The target was a GatB/YqeY domain-containing protein from Sulfurimonas sp.

Target sequence: MLLRETINQDVKTAMKAKDTKKRDALRLLTSAFKQIEVDERKELSDEDVIKIIQKQVKSRNDSIVQYKVAGRDDLMQVELDEIAFYMPYLPAQMSDEELSSAVSAIIQEVG

Starting minibinder: SSEDEEERRRDDRDLDRAIARLKFMKQVLYNLEMRYDRSKADGDDDDDDDDGARAKRASLLSLYLRVAAKYYQTAARVSAARRARRRRAQ

The predicted pose of the binder on its target:
């Protein structure tokens, strides 16, 4: 199943569970997908969807820095909650050591 | 026959492993891209505009492109293996 469809289904699940925070956070993603489709006039692949989610997480991390400086822990927590809803759709994070080892193994692999 | 069924099971396992390798390579590409984007953003700061930061970004791009080439090669082989399997099953 396409990642976008998985996200659409998770919006429905959040609605049924009356989890309005999760529903609204995921609707921000689906709105971004729609906007990019219109702006670029193309159907989004899973790779496109992942890149859009990455940008949403980055934007929220930038906001967290600003809210932390301003002493606005309440707003910072909203951003943290939304990031937590988005992270499961992204590829797993790797440490620098894990990444270096994986890259070396892939490049040295024959066939 | 039992020989045909065993060959079919082996081919399925090989295809599953190749698909898992593609997924793993996508994870690696994602992690390389994140580091490249962060090094580019950090390059707007004074310390990140030196030769070390520029060399790091170039190294990350080189590694990204090499892994992407391996990904594409593997994806093409997986596609070909799927087509060959369909023809044999007919």
């Amino acid at each position: 199943m396409l990642l976008r469809e998985t996200i659409n289904q998770d919006v429905k699940t959040a609605m049924k569970a009356k989890d309005t925070k999760k529903r609204d956070a995921l609707r921000l993603l689906t709105s971004a997908f729609k906007q990019i489709e219109v702006d670029e006039r193309k159907e989004l692949s899973d790779e496109d969807v992942i890149k859009i989610i990455q940008k949403q997480v980055k934007s929220r991390n930038d906001s967290i820095v600003q809210y932390k400086v301003a002493g606005r822990d309440d707003l910072m927590q909203v951003e943290l909650d939304e990031i937590a809803f988005y992270m499961p759709y992204l590829p797993a994070q790797m440490s620098d050591e894990e990444l270096s080892s994986a890259v070396s193994a892939i490049i040295q692999e024959v066939g | 026959s039992s020989e045909d069924e065993e060959e079919r099971r082996r081919d399925d396992r090989d295809l599953d492993r190749a698909i898992a390798r593609l997924k793993f390579m996508k994870q690696v590409l994602y992690n390389l891209e994140m580091r490249y984007d962060r090094s580019k953003a950090d390059g707007d700061d004074d310390d990140d505009d030196d030769d070390g930061a520029r060399a790091k970004r170039a190294s990350l791009l080189s590694l990204y492109l090499r892994v992407a080439a391996k990904y594409y090669q593997t994806a093409a082989r997986v596609s070909a293996a799927r087509r060959a399997r369909r023809r044999r099953a007919q």

All structures and binding outcomes described here were computed rather than measured.

## Variant 1: N31D/L32M

In the binder's first helix, Asn31 hydrogen-bonded to the target backbone at Ala92 and Met94, while Leu32 rested against target Leu99 and Val103. N31D/L32M made for essentially unchanged predicted binding and was not kept. Aspartate retained only the bond to Met94, and methionine met the same partners as leucine, so the essential contacts apparently survived.

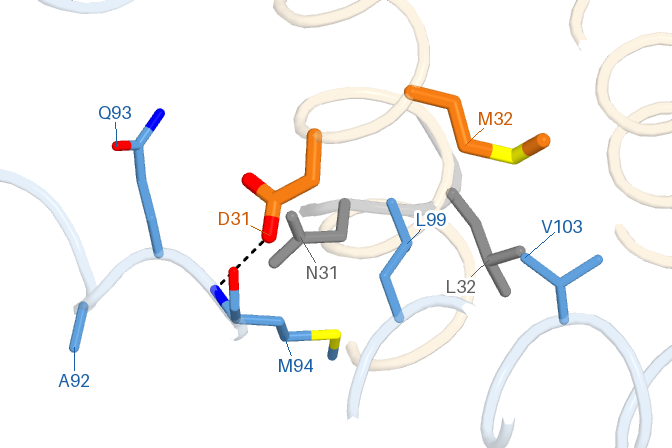
N31D/L32M near target Ala92, Met94, Leu99 and Val103, with old side chains gray, new ones orange and target residues blue. Here and below, any dashes link polar atoms that lie close in one sampled model; the text goes by what most predictions agree on, which may be fewer bonds.

## Variant 2: E33Q/K70E

Binder Glu33 grazed target Gln54, while Lys70, in the second helix, lay against target Ile106 and hydrogen-bonded to the backbone of Glu109. Carrying E33Q/K70E, the binder was predicted to be far weaker than the starting design. No reliable pose emerged. A negative charge near Glu109 may have been repulsive, although neither mutation was tested alone.

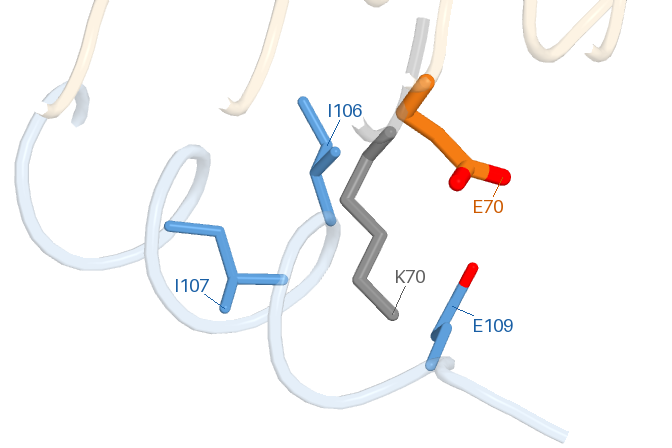
K70E beside target Ile106, Ile107 and Glu109.

## Variant 3: K26G/E33Y

Binder Lys26 and Glu33 only brushed target Glu47 and Gln54, respectively. Set against the starting design, the K26G/E33Y variant showed far inferior computed binding. It could not be placed with confidence, which the loss of such faint contacts did not explain. Glycine may have destabilized the helix, or tyrosine may have crowded the interface.

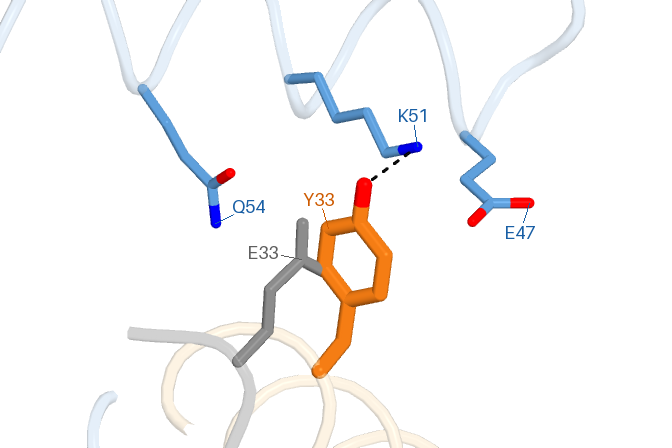
E33Y with target Glu47, Lys51 and Gln54.

## Variant 4: E33N/R35N

Unlike the peripheral Glu33, binder Arg35 was closely engaged, forming a salt bridge with target Asp96, bonding to the Met94 backbone and touching Leu99. E33N/R35N made for a far worse predicted binder. The complex had no dependable pose, plausibly because asparagine lacked arginine's reach and charge.

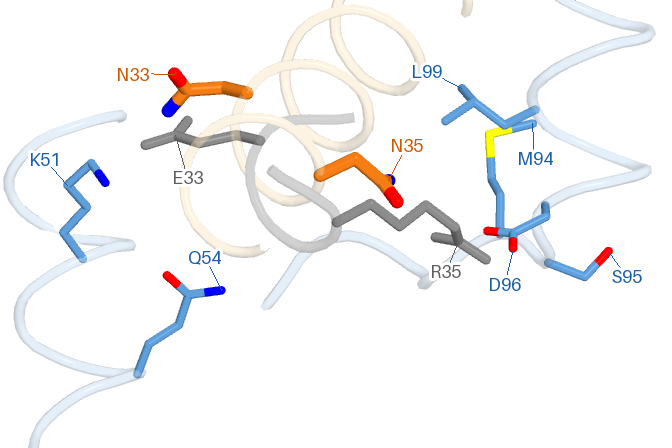
E33N/R35N near target Gln54, Met94, Asp96 and Leu99.

## Variant 5: L63S/R77H

In the binder's second helix, Leu63 touched target Val103, and Arg77 hydrogen-bonded to the backbone of target Gly111. With L63S/R77H, the binder was expected to bind much like the starting design, which was retained. Ser63 scarcely reached Val103 and His77 made no lasting contact, while binder Asp37 gained a salt bridge to target Lys58. The original contacts were probably dispensable or compensated for.

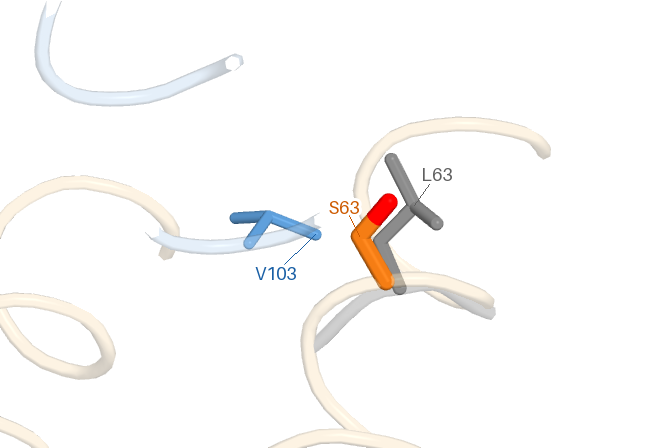
L63S beside target Val103, with the old binder laid onto the new pose.

## Variant 6: L32K/K70R

Binder Leu32 sat against target Leu99 and Val103, and binder Lys70 engaged target Ile106 and Glu109. Compared with the starting design, L32K/K70R was far inferior in predicted binding. No trustworthy pose was found. Since K70R preserved the charge, the likelier cause was placing Lys32 against a hydrophobic patch.

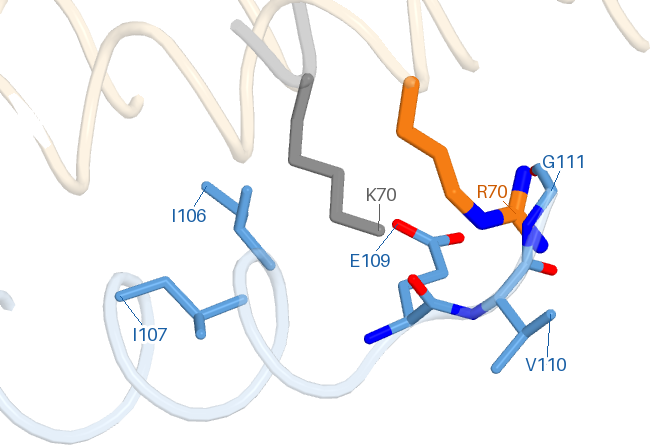
K70R near target Ile106, Ile107 and Glu109, with the variant laid onto the earlier design's pose.

## Variant 7: M25L/M34A

Binder Met25 leaned on target Ile106, whereas Met34 skimmed target Gln54 and Gln93. M25L/M34A left modelled binding about the same and was set aside. Leucine maintained the Ile106 contact, and alanine had no stable partner. Met34 evidently contributed little in this pose.

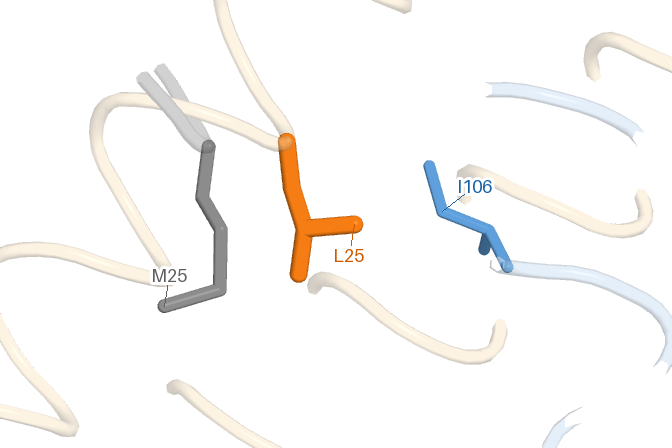
M25L beside target Ile106.

## Variant 8: R35M/R66M

Binder Arg35 made polar bonds to target Met94 and Asp96, and Arg66, in the second helix, touched target Ile107. Carrying R35M/R66M, the binder was predicted to be weaker than the starting design. The methionines preserved nonpolar contact with target Leu99 and Ile107, but position 35 lost its hydrogen bond and salt bridge. That loss was the likely cost, consistent with the variant containing R35N.

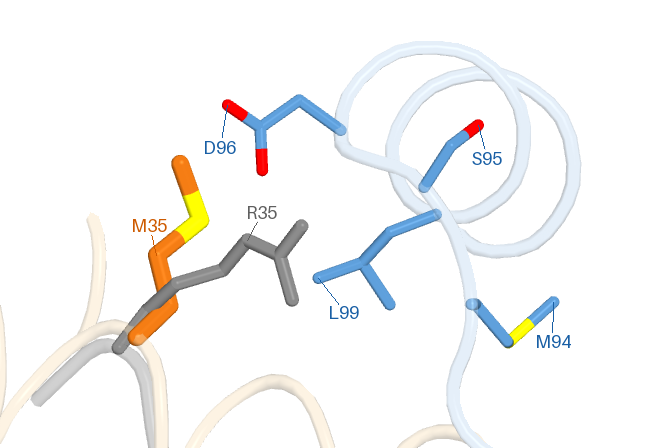
R35M with target Met94, Asp96 and Leu99.

## Variant 9: K26R/E33N

Binder Lys26 and Glu33 lay just within reach of target Glu47 and Gln54. Set against the starting design, K26R/E33N was indistinguishable in computed binding and was not adopted. Arg26 formed a salt bridge with target Asp46, while Asn33 had no persistent contact. Tolerance of E33N here pointed toward R35N as the problem in variant 4.

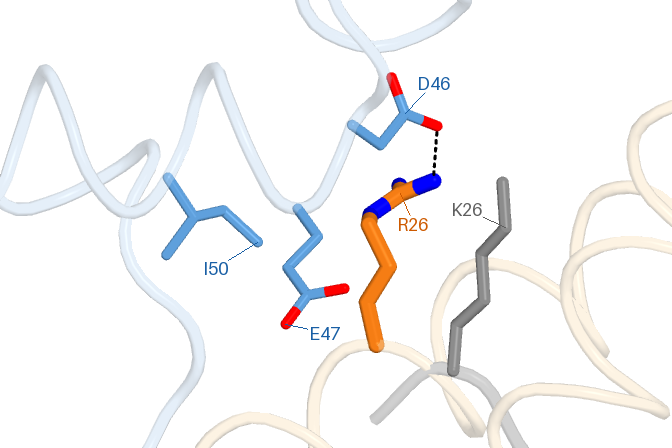
K26R near target Asp46, Glu47 and Ile50.

## Variant 10: Q27H/Y30F

Binder Gln27 bonded to the backbone of target Ala92 and touched Met94. Binder Tyr30 lay across target Gln54, Leu90 and Pro91 and hydrogen-bonded to Gln93. Q27H/Y30F made for a far better predicted binder, which became the best design so far.

His27 kept the backbone bond, and Phe30 kept the ring contacts without the bond to Gln93. Nearby, binder Met34 now met target Met87 and Leu90, and binder Glu33 bonded to Gln54. Removing the hydroxyl may have let the helix settle better against this largely nonpolar surface, but the two mutations' contributions could not be separated.

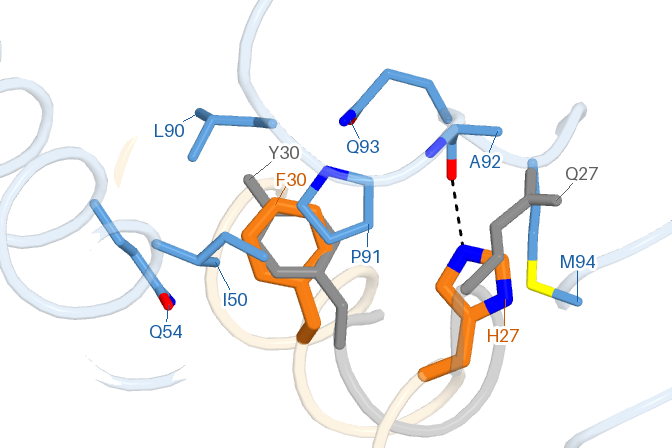
Q27H/Y30F with target Gln54, Leu90, Pro91, Ala92 and Gln93.

## Variant 11: N31Q/L63Q

In the Q27H/Y30F binder, Asn31 bonded to the backbone of target Met94, and Leu63 touched target Val103. With N31Q/L63Q added, binding was expected to be far weaker. Gln31 bonded to target Gln93 instead, Gln63 still met Val103, and binder Phe30 and Met34 lost contact with target Pro91 and Met87, respectively. The longer amide at position 31 may have disturbed the fit, though a polar residue beside Val103 could also have contributed.

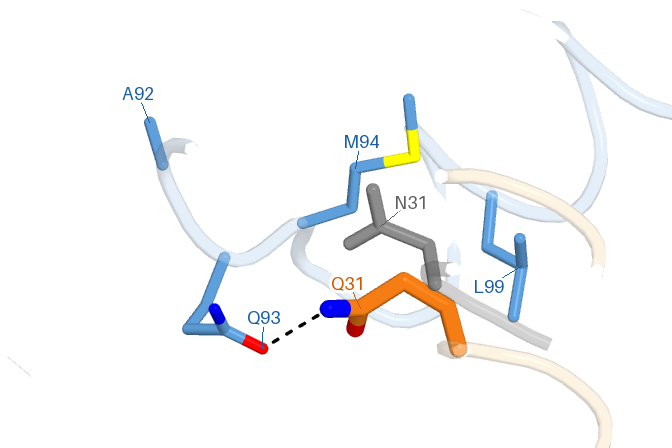
N31Q among target Ala92, Gln93, Met94 and Leu99.

## Variant 12: N31Q/E33Q

Binder Asn31 and Glu33 hydrogen-bonded to the target's Met94 backbone and Gln54, respectively. Against the best design so far, N31Q/E33Q showed far inferior modelled binding. Both bonds disappeared: Gln31 again turned to target Gln93, and Gln33 merely grazed target Lys58. The lost backbone bond, shared with variant 11, was a plausible contributor.

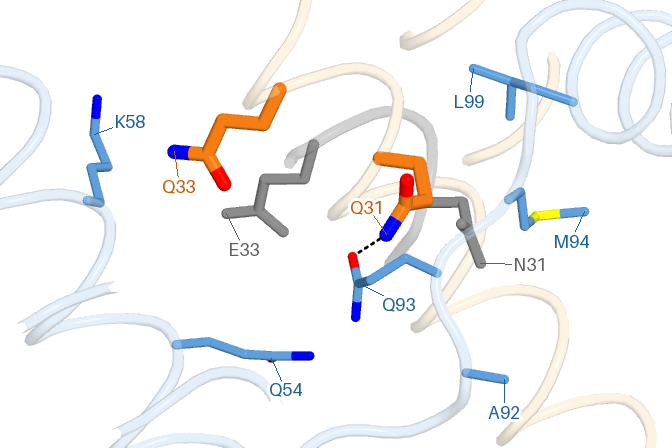
N31Q/E33Q near target Gln54, Lys58, Gln93 and Met94.

## Variant 13: M25K/A41I

Binder Met25 touched target Ile106. Farther along the first helix, Ala41 touched target Asn61 and Ile64 and made a backbone hydrogen bond with Lys68. M25K/A41I made for a better predicted binder and was carried forward alongside Q27H/Y30F.

Lys25 preserved the Ile106 contact and added a salt bridge to target Glu109, a pairing suited to its hydrocarbon stem and charged tip. Ile41 gave up the Lys68 bond but extended its contacts to target Val65, while binder Asp37 gained a hydrogen bond to Asn61. Either the charge pairing or the fuller packing could have explained the gain.

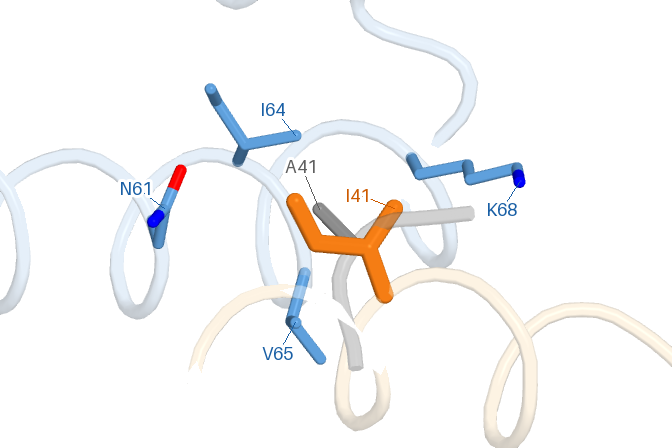
A41I with target Asn61, Ile64, Val65 and Lys68.

## Variant 14: K26N/N31Q

In the updated binder, Lys26 formed a salt bridge with target Glu47, and Asn31 still bonded to the Met94 backbone. Carrying K26N/N31Q, the binder was predicted to be no different from the best design so far, which stood. Asn26 traded the salt bridge for a hydrogen bond to target Gln54. This time Gln31 bonded to both target Gln93 and the Met94 backbone, perhaps explaining why it was tolerated.

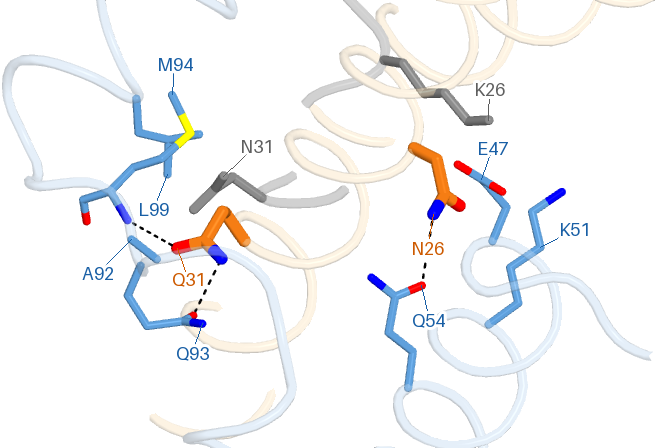
K26N/N31Q near target Glu47, Gln54, Gln93 and Met94.

## Variant 15: N31Q/D45F

Binder Asp45, in a loop, formed a salt bridge with target Lys68, while Asn31 engaged target Met94 and Leu99. Set against the best design so far, N31Q/D45F was indistinguishable in predicted binding and was not kept. Gln31 bonded to the target backbone at Ala92 and Met94, and Phe45 found no steady partner. The loop's salt bridge was apparently minor, or its loss was offset.

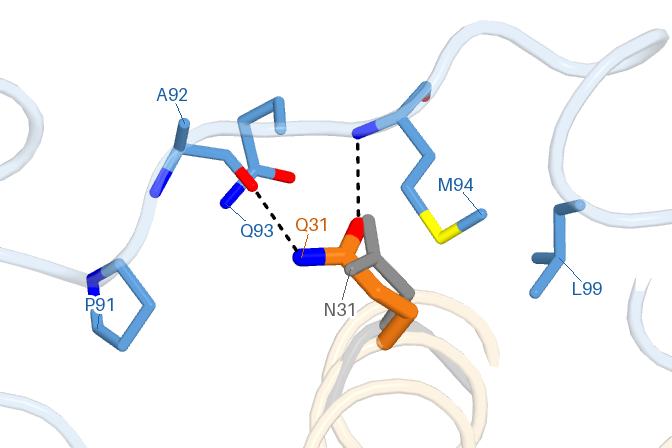
N31Q with target Pro91, Ala92, Gln93, Met94 and Leu99.

## Variant 16: R8Q/N31Q

Binder Arg8, early in the first helix, had no regular contact with the target, whereas Asn31 held the backbone of target Met94. R8Q/N31Q made for a worse predicted binder than the best design so far. Gln8 likewise lacked a partner, and Gln31 bonded to both target Gln93 and the Met94 backbone, as in variant 14. The contacts did not explain the decline.

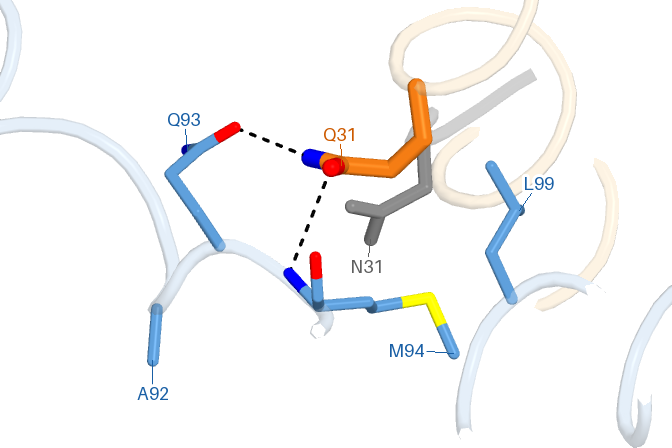
N31Q beside target Ala92, Gln93, Met94 and Leu99.

## The resulting design

The best design overall carried M25K/Q27H/Y30F/A41I. It was predicted to bind far better than the starting design, with a confidently modelled interface.

Final sequence: SSEDEEERRRDDRDLDRAIARLKFKKHVLFNLEMRYDRSKIDGDDDDDDDDGARAKRASLLSLYLRVAAKYYQTAARVSAARRARRRRAQ

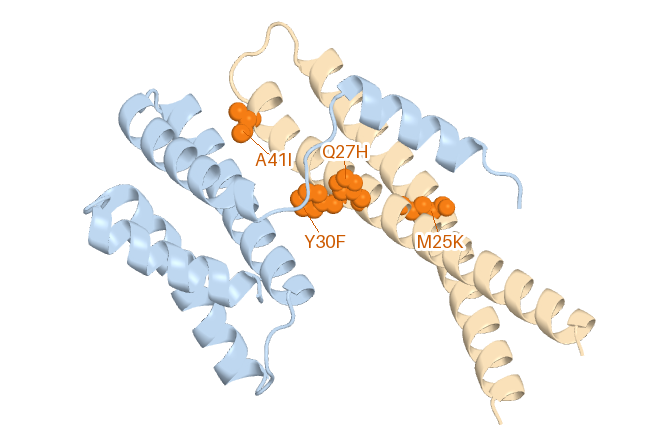
The final complex, with the target pale blue, the binder pale orange and the side chains of M25K/Q27H/Y30F/A41I as orange spheres.

The predictions favored a hydrophobic binder face, with Phe24, Val28, Leu32 and Val67 covering target Met94, Leu99, Val103 and Ile106. Binder Phe30 and Met34 extended this face to target Met87, Leu90 and Pro91, and Ile41 reached target Ile64 and Val65. The favored polar side chains had specific partners: binder His27, Asn31, Arg35 and Lys70 bonded to the target backbone, while Lys25 and Arg35 paired with target Glu109 and Asp96.

Binder positions 45 and 77 appeared more forgiving. The predictions disfavored variants with a charge at 32, a neutral replacement for Arg35, an acid at 70 or glycine at 26, and glutamine at 31 never accompanied an improvement over asparagine. Because every mutation was tested with a partner, these preferences remained inferences.